# Tuning a minibinder against a plasmid stabilization protein

Our target is a plasmid stabilization protein from Asticcacaulis: MRLIFATAARDDLRSIGEYIAEDNPTRAITFVAELVTAAKALIIAPYAFALMPRYERSGIRRKPYKRYVIFYRVEDNKIVVIHILNSAQDHEALLLPDT

We start from this 91-residue minibinder: DDTEELVKNMIKLVKSLDNGKFDDDVPDLIASIFTSEDRDLAVIYMDLFVKHFKKVRKKFSREQREFLIALFAAFAEDDEEYEEIVEELLA

Backbone model:
Amino acid sequence: MRLIFATAARDDLRSIGEYIAEDNPTRAITFVAELVTAAKALIIAPYAFALMPRYERSGIRRKPYKRYVIFYRVEDNKIVVIHILNSAQDHEALLLPDT
Amino acid sequence: DDTEELVKNMIKLVKSLDNGKFDDDVPDLIASIFTSEDRDLAVIYMDLFVKHFKKVRKKFSREQREFLIALFAAFAEDDEEYEEIVEELLA
């Protein structure tokens, strides 16, 4: 079982790191690693976290981590992390755009 | 490839930048990040490093800055993500 970060999720991690680094560069380093570690832990229990409410058919699952949510899908022999978004963001608009 | 070691090395690098010190182990620490099997974290860390270095670059001599640029250029080779990071360092 492999874990892969989609391009959008890598961009999310970069943006999170840059945001935190404005005031606390050391914390940016540790927090980005915390998110990556929390995502990698999904390999042990890929189905442990609930499907996205009202969008269960998408197969997207939500793992909360502090003020963020790790959105991922389980595919053949891999876990794809799709996005890592702040809990306050409009997740529907970012994950399921109208077009 | 140990994520804990990568984190420790990255923290040491940032602390060196904050203190205006270019410790003897800095080149090895940078090499450890560039050669990490965790490429996604490594690319993010190199991007964070460059952005932080630019904030504190006046703390370093011209020779130290040129050495750092040459070191990054050597590791970036034909890697598009790292080449973009090196270009940001040069700017």
């Amino acid at each position: 079982m492999r874990l892969i970060f989609a391009t959008a999720a890598r961009d999310d991690l970069r943006s999170i790191g840059e945001y935190i680094a404005e005031d606390n560069p050391t914390r940016a380093i540790t927090f980005v690693a915390e998110l990556v570690t929390a995502a990698k832990a999904l390999i042990i229990a890929p189905y442990a976290f609930a499907l996205m409410p009202r969008y269960e058919r998408s197969g997207i699952r939500r793992k909360p981590y502090k003020r963020y949510v790790i959105f991922y899908r389980v595919e053949d022999n891999k876990i794809v992390v799709i996005h890592i978004l702040n809990s306050a963001q409009d997740h529907e608009a970012l994950l399921l755009p109208d077009t | 490839d140990d994520t804990e070691e990568l984190v420790k090395n990255m923290i040491k690098l940032v602390k060196s930048l904050d203190n205006g010190k270019f410790d003897d182990d800095v080149p090895d620490l940078i090499a450890s990040i560039f050669t990490s099997e965790d490429r996604d974290l490594a690319v993010i860390y190199m991007d964070l490093f460059v952005k932080h270095f630019k904030k504190v670059r006046k703390k370093f001599s011209r020779e130290q800055r040129e050495f750092l640029i040459a070191l990054f250029a050597a590791f970036a080779e034909d890697d598009e993500e790292y080449e973009e990071i090196v270009e940001e360092l040069l700017a």

The site on the target is mostly helical. Pro25, Ile29, Val32, Ala33 and Val36 form a nonpolar strip, bordered by charged Arg10, Arg14, Glu18, Glu22 and Lys40. The binder lays its first and third helices across this surface.

Every structure and outcome here is computed, with nothing measured in a laboratory. Each trial modifies the running best, and only improvements carry forward.

## Trial 1: Val7Ala and Ile11Val

In the binder's first helix, Val7 grazes target Ile29, Thr30 and Ala33, while Ile11 rests against target Thr26 and Ile29. Shrinking both is predicted to be beneficial, and this becomes the running best. Val11 keeps those partners, Ala7 loses target Thr30, and binder Thr3 settles onto target Ala33. Smaller side chains may let the helix sit closer.

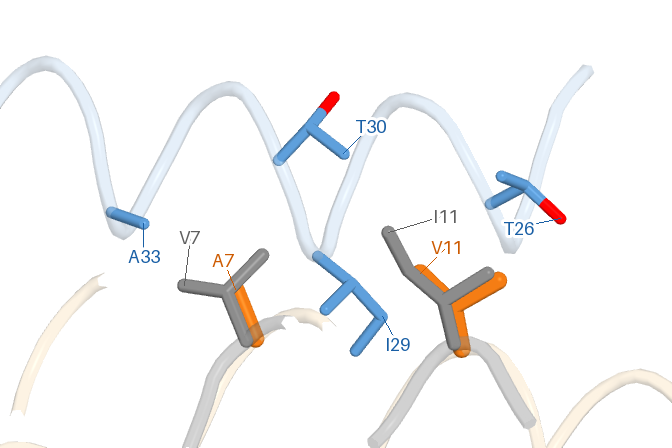
Val7Ala and Ile11Val, with old side chains gray, new ones orange, and target Thr26, Ile29, Thr30 and Ala33 blue. Throughout, dashed lines are the polar contacts of just the one model drawn; a bond that most other predictions lack is treated as absent in the text.

## Trial 2: Ala7Glu and Asp40Glu

Binder Ala7 skims target Ile29 and Ala33. In the third helix, Asp40 meets target Phe5 and forms a salt bridge with target Arg10. With two glutamates, the design is predicted to bind worse. Glu7 contacts target Thr30 and Ala33, and Glu40 loses the bridge. Either that loss or a charge beside nonpolar surface could be responsible.

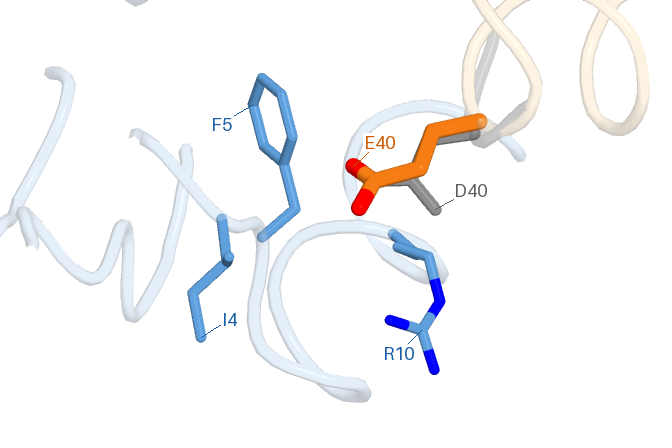
Asp40Glu beside target Ile4, Phe5 and Arg10.

## Trial 3: Asp47Ser and His52Asn

Farther along the third helix, Asp47 lies against target Arg14, near the similarly negative target Glu18, and His52 covers target Pro25. These substitutions are predicted to be deleterious. Asn52 retains the proline, but Ser47 hardly reaches the arginine, and binder Lys51 switches its salt bridge from target Glu18 to Glu22. The smaller residues may cover too little surface.

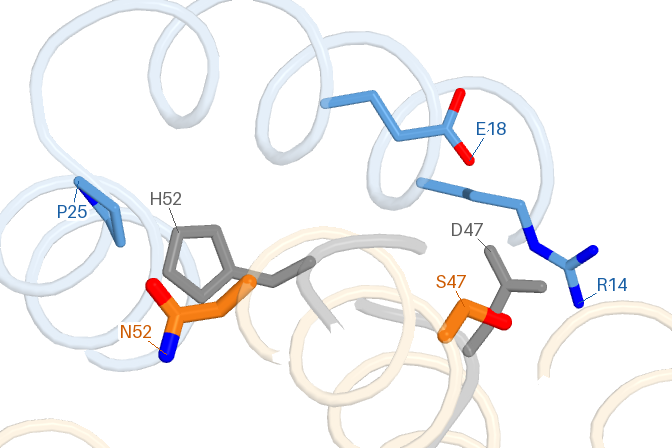
Asp47Ser and His52Asn with target Arg14, Glu18 and Pro25.

## Trial 4: Ala7Leu and Asp40Gln

We return to binder Ala7, beside target Ile29 and Ala33, and binder Asp40, paired with target Arg10. This variant is predicted to bind far worse. Leu7 presses against target Ile29, Thr30 and Ala33, while binder Thr3 and Val11 lose contacts, suggesting that leucine props the helix away. Gln40 trades the salt bridge for a hydrogen bond to target Phe5's backbone.

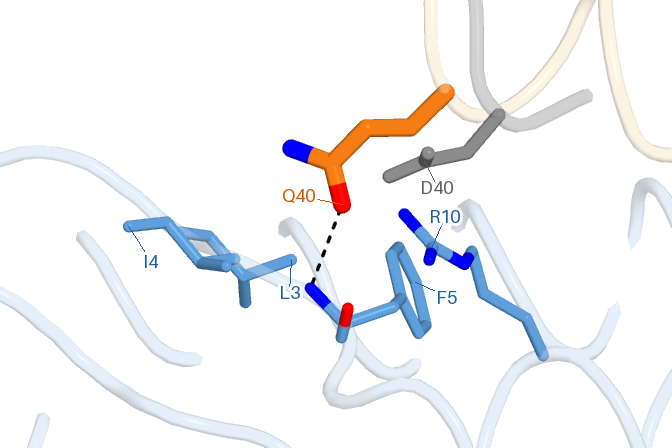
Asp40Gln near target Ile4, Phe5 and Arg10.

## Trial 5: Ile44Leu and Leu48His

Midway along the third helix, Ile44 sits on target Leu13, and Leu48 on target Gly17 and Glu18. The predicted effect is strongly deleterious. Leu44 adds target Arg14, while His48 moves to target Pro25 and Ile29, hydrogen-bonding to the proline's backbone. Glycine leaves room for a partner's side chain, and vacating that space may be costly.

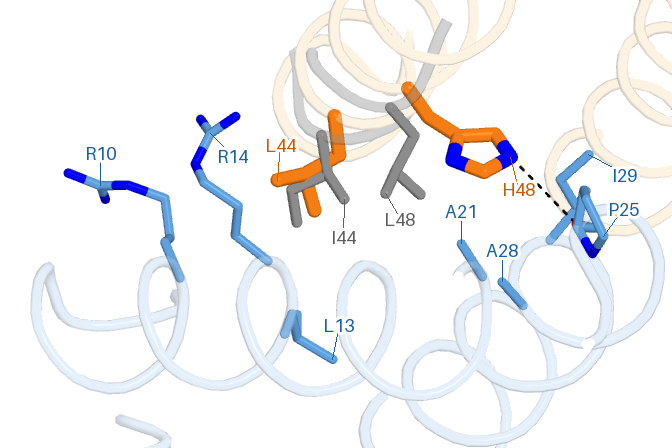
Ile44Leu and Leu48His with target Leu13, Arg14, Pro25 and Ile29.

## Trial 6: Val14Ala and Lys15His

Back in the first helix, Val14 contacts target Pro25 and Ile29, and Lys15 brushes target Thr26. Predicted binding is worse. His15 keeps that faint contact, but Ala14 loses the proline and the binder shifts, breaking its Thr3 hydrogen bond to target Lys40. Valine's bulk probably helps seat the helix.

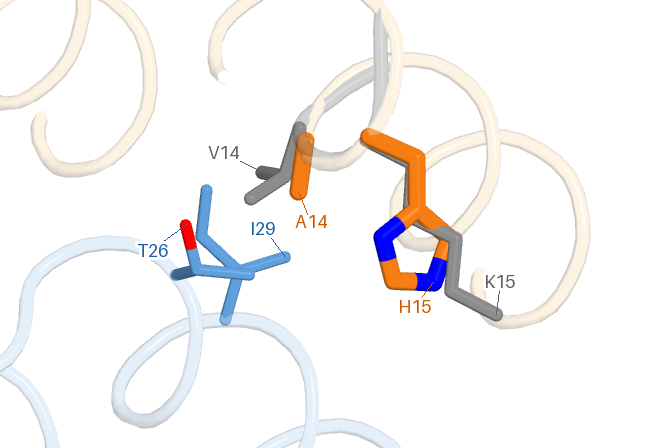
Val14Ala and Lys15His near target Thr26 and Ile29, with the old binder overlaid on the new pose.

## Trial 7: Leu41Ala

Binder Leu41, in the third helix, makes only glancing contact with target Val32 and Val36. Alanine here is predicted to be strongly deleterious. It has no stable target partner, and binder Tyr45 loses its hydrogen bond to target Ile29's backbone. Leucine may therefore support the interface by positioning its neighbours.

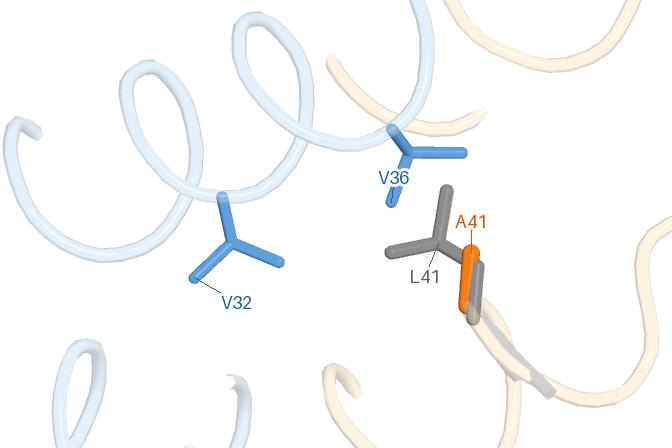
Leu41Ala opposite target Val32 and Val36.

## Trial 8: Val11Trp and Lys15Phe

Binder Val11 touches target Thr26 and Ile29, and binder Lys15 just reaches that threonine. The aromatic pair is predicted to bind worse. Trp11 loses the isoleucine, and Phe15 finds no lasting partner. Large rings seem to fit poorly against this part of the target helix.

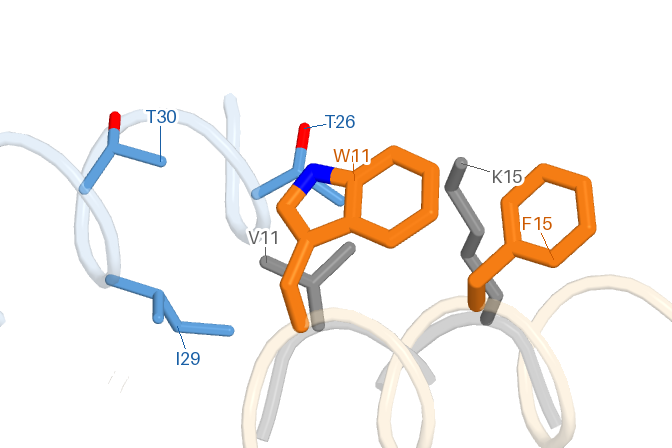
Val11Trp and Lys15Phe beside target Thr26, Ile29 and Thr30.

## Trial 9: Glu4Leu

Near the binder's amino terminus, Glu4 makes no consistent target contact. Replacing it is predicted to be neutral. Leu4 makes none either, which probably explains why removing the charge matters so little.

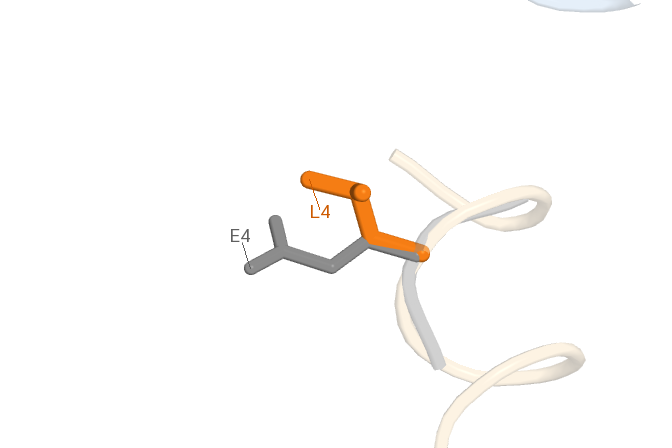
Glu4Leu, with no target residue near enough to draw.

## Trial 10: His52Thr

Now binder His52, over target Pro25, changes alone. The prediction is neutral, so histidine stays. Thr52 still meets the proline, suggesting that this contact needs no ring. Elsewhere, binder Leu48 loses target Gly17 and Glu18 while binder Ile44 gains target Arg14, so that loss is not always costly.

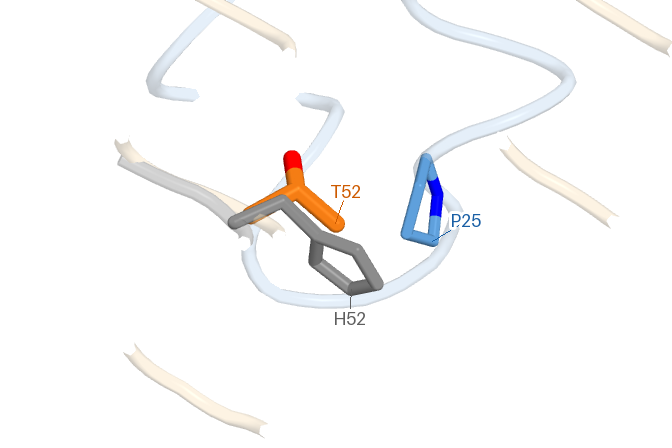
His52Thr against target Pro25.

## Trial 11: Leu41Val and Glu81Asp

Binder Leu41 skirts target Val32 and Val36, while Glu81, in the binder's fifth helix, forms a salt bridge with target Arg10. With both shortened, the design is predicted to bind far worse. Val41 actually gains firmer contact, with target Phe5 and Val36, but Asp81 loses the bridge. Lost reach, lost support from leucine, or both could explain this.

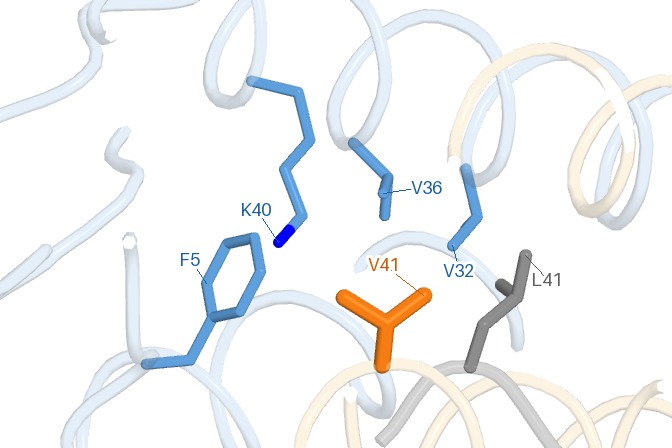
Leu41Val among target Phe5, Val32, Val36 and Lys40.

## Trial 12: Asp18Gly and Tyr45Phe

Binder Asp18, in the first helix, has no regular target partner. Binder Tyr45 lies on target Ile29 and Val32, hydrogen-bonding to the isoleucine's backbone. Together the substitutions are predicted to be deleterious. Phe45 adds target Ala33 but cannot make that bond, and binder Glu81 loses its salt bridge. The missing hydroxyl is a plausible cause, though glycine may also loosen the helix.

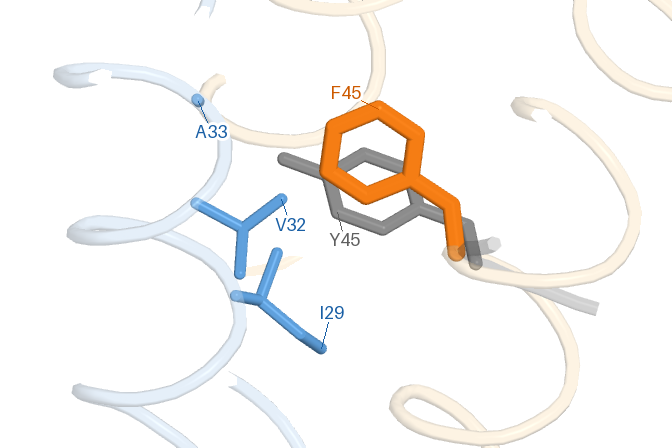
Tyr45Phe with target Ile29, Val32 and Ala33.

## Trial 13: Ala7Val and Met10Leu

In the first helix, Ala7 lightly meets target Ile29 and Ala33, and Met10 leans on the same isoleucine. Binding is predicted to be much worse. Val7 also grazes target Thr30, Leu10 keeps its partner, and binder Thr3 loses target Ala33. Crowding at position 7 is again possible, but these modest changes hardly explain so large an effect.

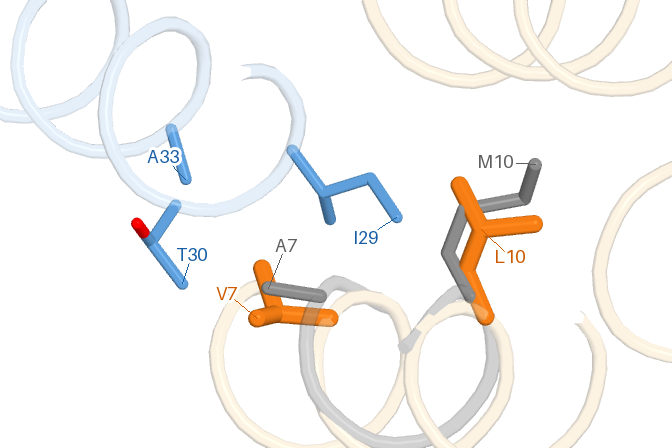
Ala7Val and Met10Leu facing target Ile29, Thr30 and Ala33.

## Trial 14: Thr3Val and Lys51Tyr

Binder Thr3 contacts target Ala33 and Val36 and hydrogen-bonds to target Lys40, while binder Lys51 pairs with target Glu18. This combination is predicted to be neutral and is left behind. Val3 touches target Ala33 and Lys40, and Tyr51 exchanges the salt bridge for a hydrogen bond to target Glu22. Gains and losses may cancel.

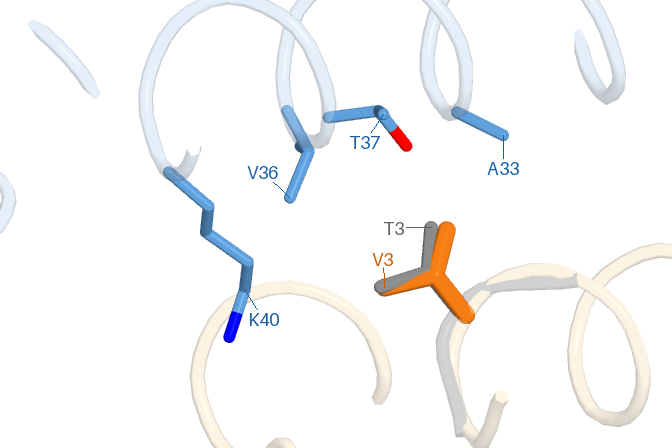
Thr3Val near target Ala33, Val36, Thr37 and Lys40.

## Trial 15: Met10Ile and Asp47Leu

Binder Met10 rests on target Ile29, and binder Asp47 on target Arg14. The pair is predicted to be strongly deleterious. Ile10 holds its contact, but Leu47 scarcely meets the arginine. The binder also loses Tyr45's hydrogen bond and Lys51's salt bridge, despite gains elsewhere. Branching at position 10 may disturb the fit, or leucine may suit its charged surroundings poorly.

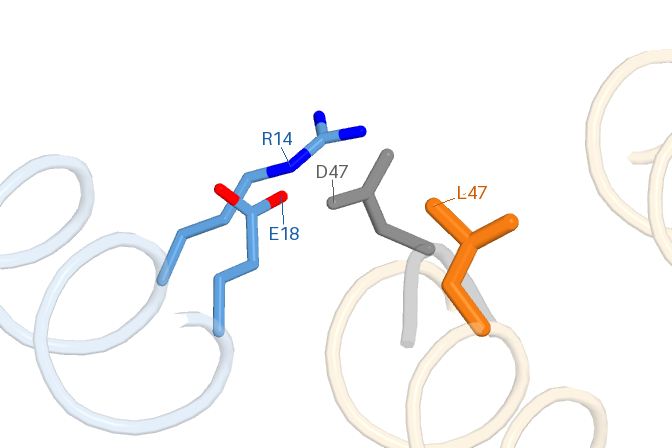
Asp47Leu beside target Arg14 and Glu18.

## Trial 16: Asp38Asn and Lys55Arg

Asp38, in a binder loop, forms a salt bridge with target Lys40, as third-helix Lys55 does with target Glu22. The variant is predicted to bind better and becomes the running best. Yet Asn38 only brushes target Lys40, and Arg55 only brushes target Ala21. The binder's Thr3 hydrogen bond and Asp40 salt bridge disappear too. The contacts do not explain this gain.

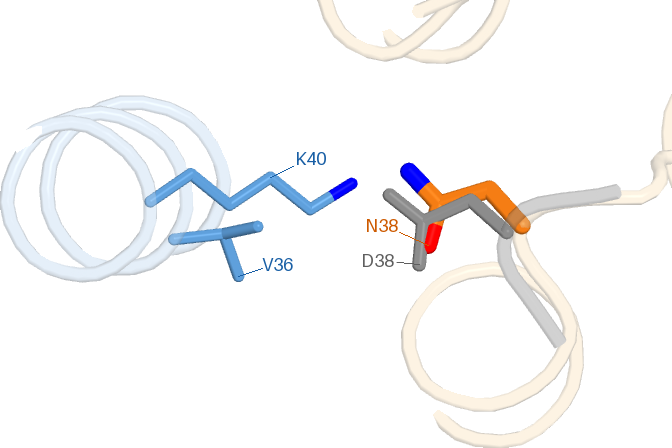
Asp38Asn near target Val36 and Lys40.

## Trial 17: Asp47Gln

Binder Asp47 now has a salt bridge with target Arg14 but remains close to target Glu18. Glutamine is predicted to be beneficial and carries forward. Gln47 stays against the arginine, and binder Asp40 regains its bridge to target Arg10. Glutamine probably relieves charge repulsion while preserving a contact that serine and leucine both weaken.

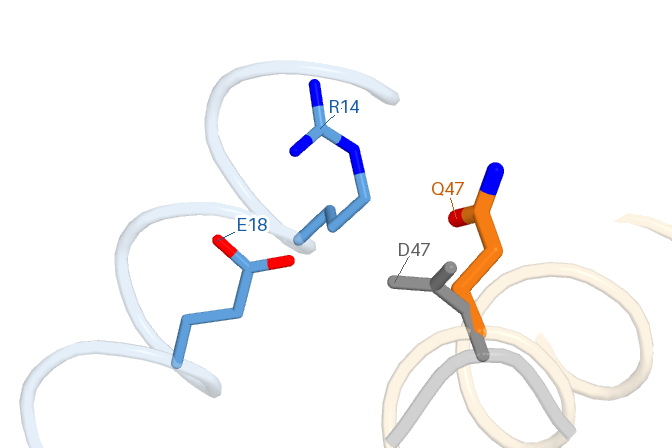
Asp47Gln with target Arg14 and Glu18.

## What this target wants from a binder

The overall best combines Val7Ala, Ile11Val, Asp38Asn, Asp47Gln and Lys55Arg. It is predicted to bind far better than the start, with a confidently modelled interface.

Here is its sequence: DDTEELAKNMVKLVKSLDNGKFDDDVPDLIASIFTSENRDLAVIYMQLFVKHFKRVRKKFSREQREFLIALFAAFAEDDEEYEEIVEELLA

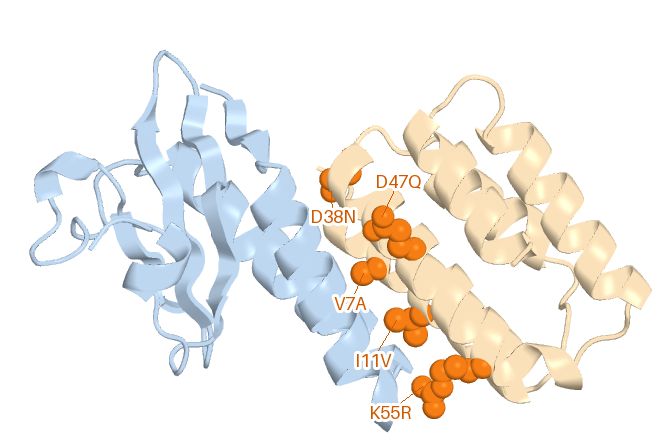
The final complex, with the target pale blue, the binder pale orange, and side chains that differ from the start as orange spheres.

The predictions favor a close nonpolar fit around target Ile29, using binder Met10, Val11 and Val14, with a small alanine at position 7. On the binder's third helix, they favor Leu41 as support, Ile44 and Leu48 as hydrophobic cover, and Tyr45 for its ring and hydroxyl.

Around the edges, the favored design sets its Asp40 and Glu81 against target Arg10, uncharged Gln47 beside target Arg14 and Glu18, and Lys51 against that glutamate. Its Asn38 and Arg55 hydrogen-bond to target Lys40 and the target Ala21 backbone, respectively. Binder positions 3, 4, 51 and 52 tolerate some change.

The predictions disfavor bulk at binder positions 7 and 11, branching at 10, shortening at 14, 41 or 81, and replacing Asp40 or Tyr45. Most of these lessons come from paired substitutions, so the clearest single-position preferences are leucine at 41 and glutamine at 47.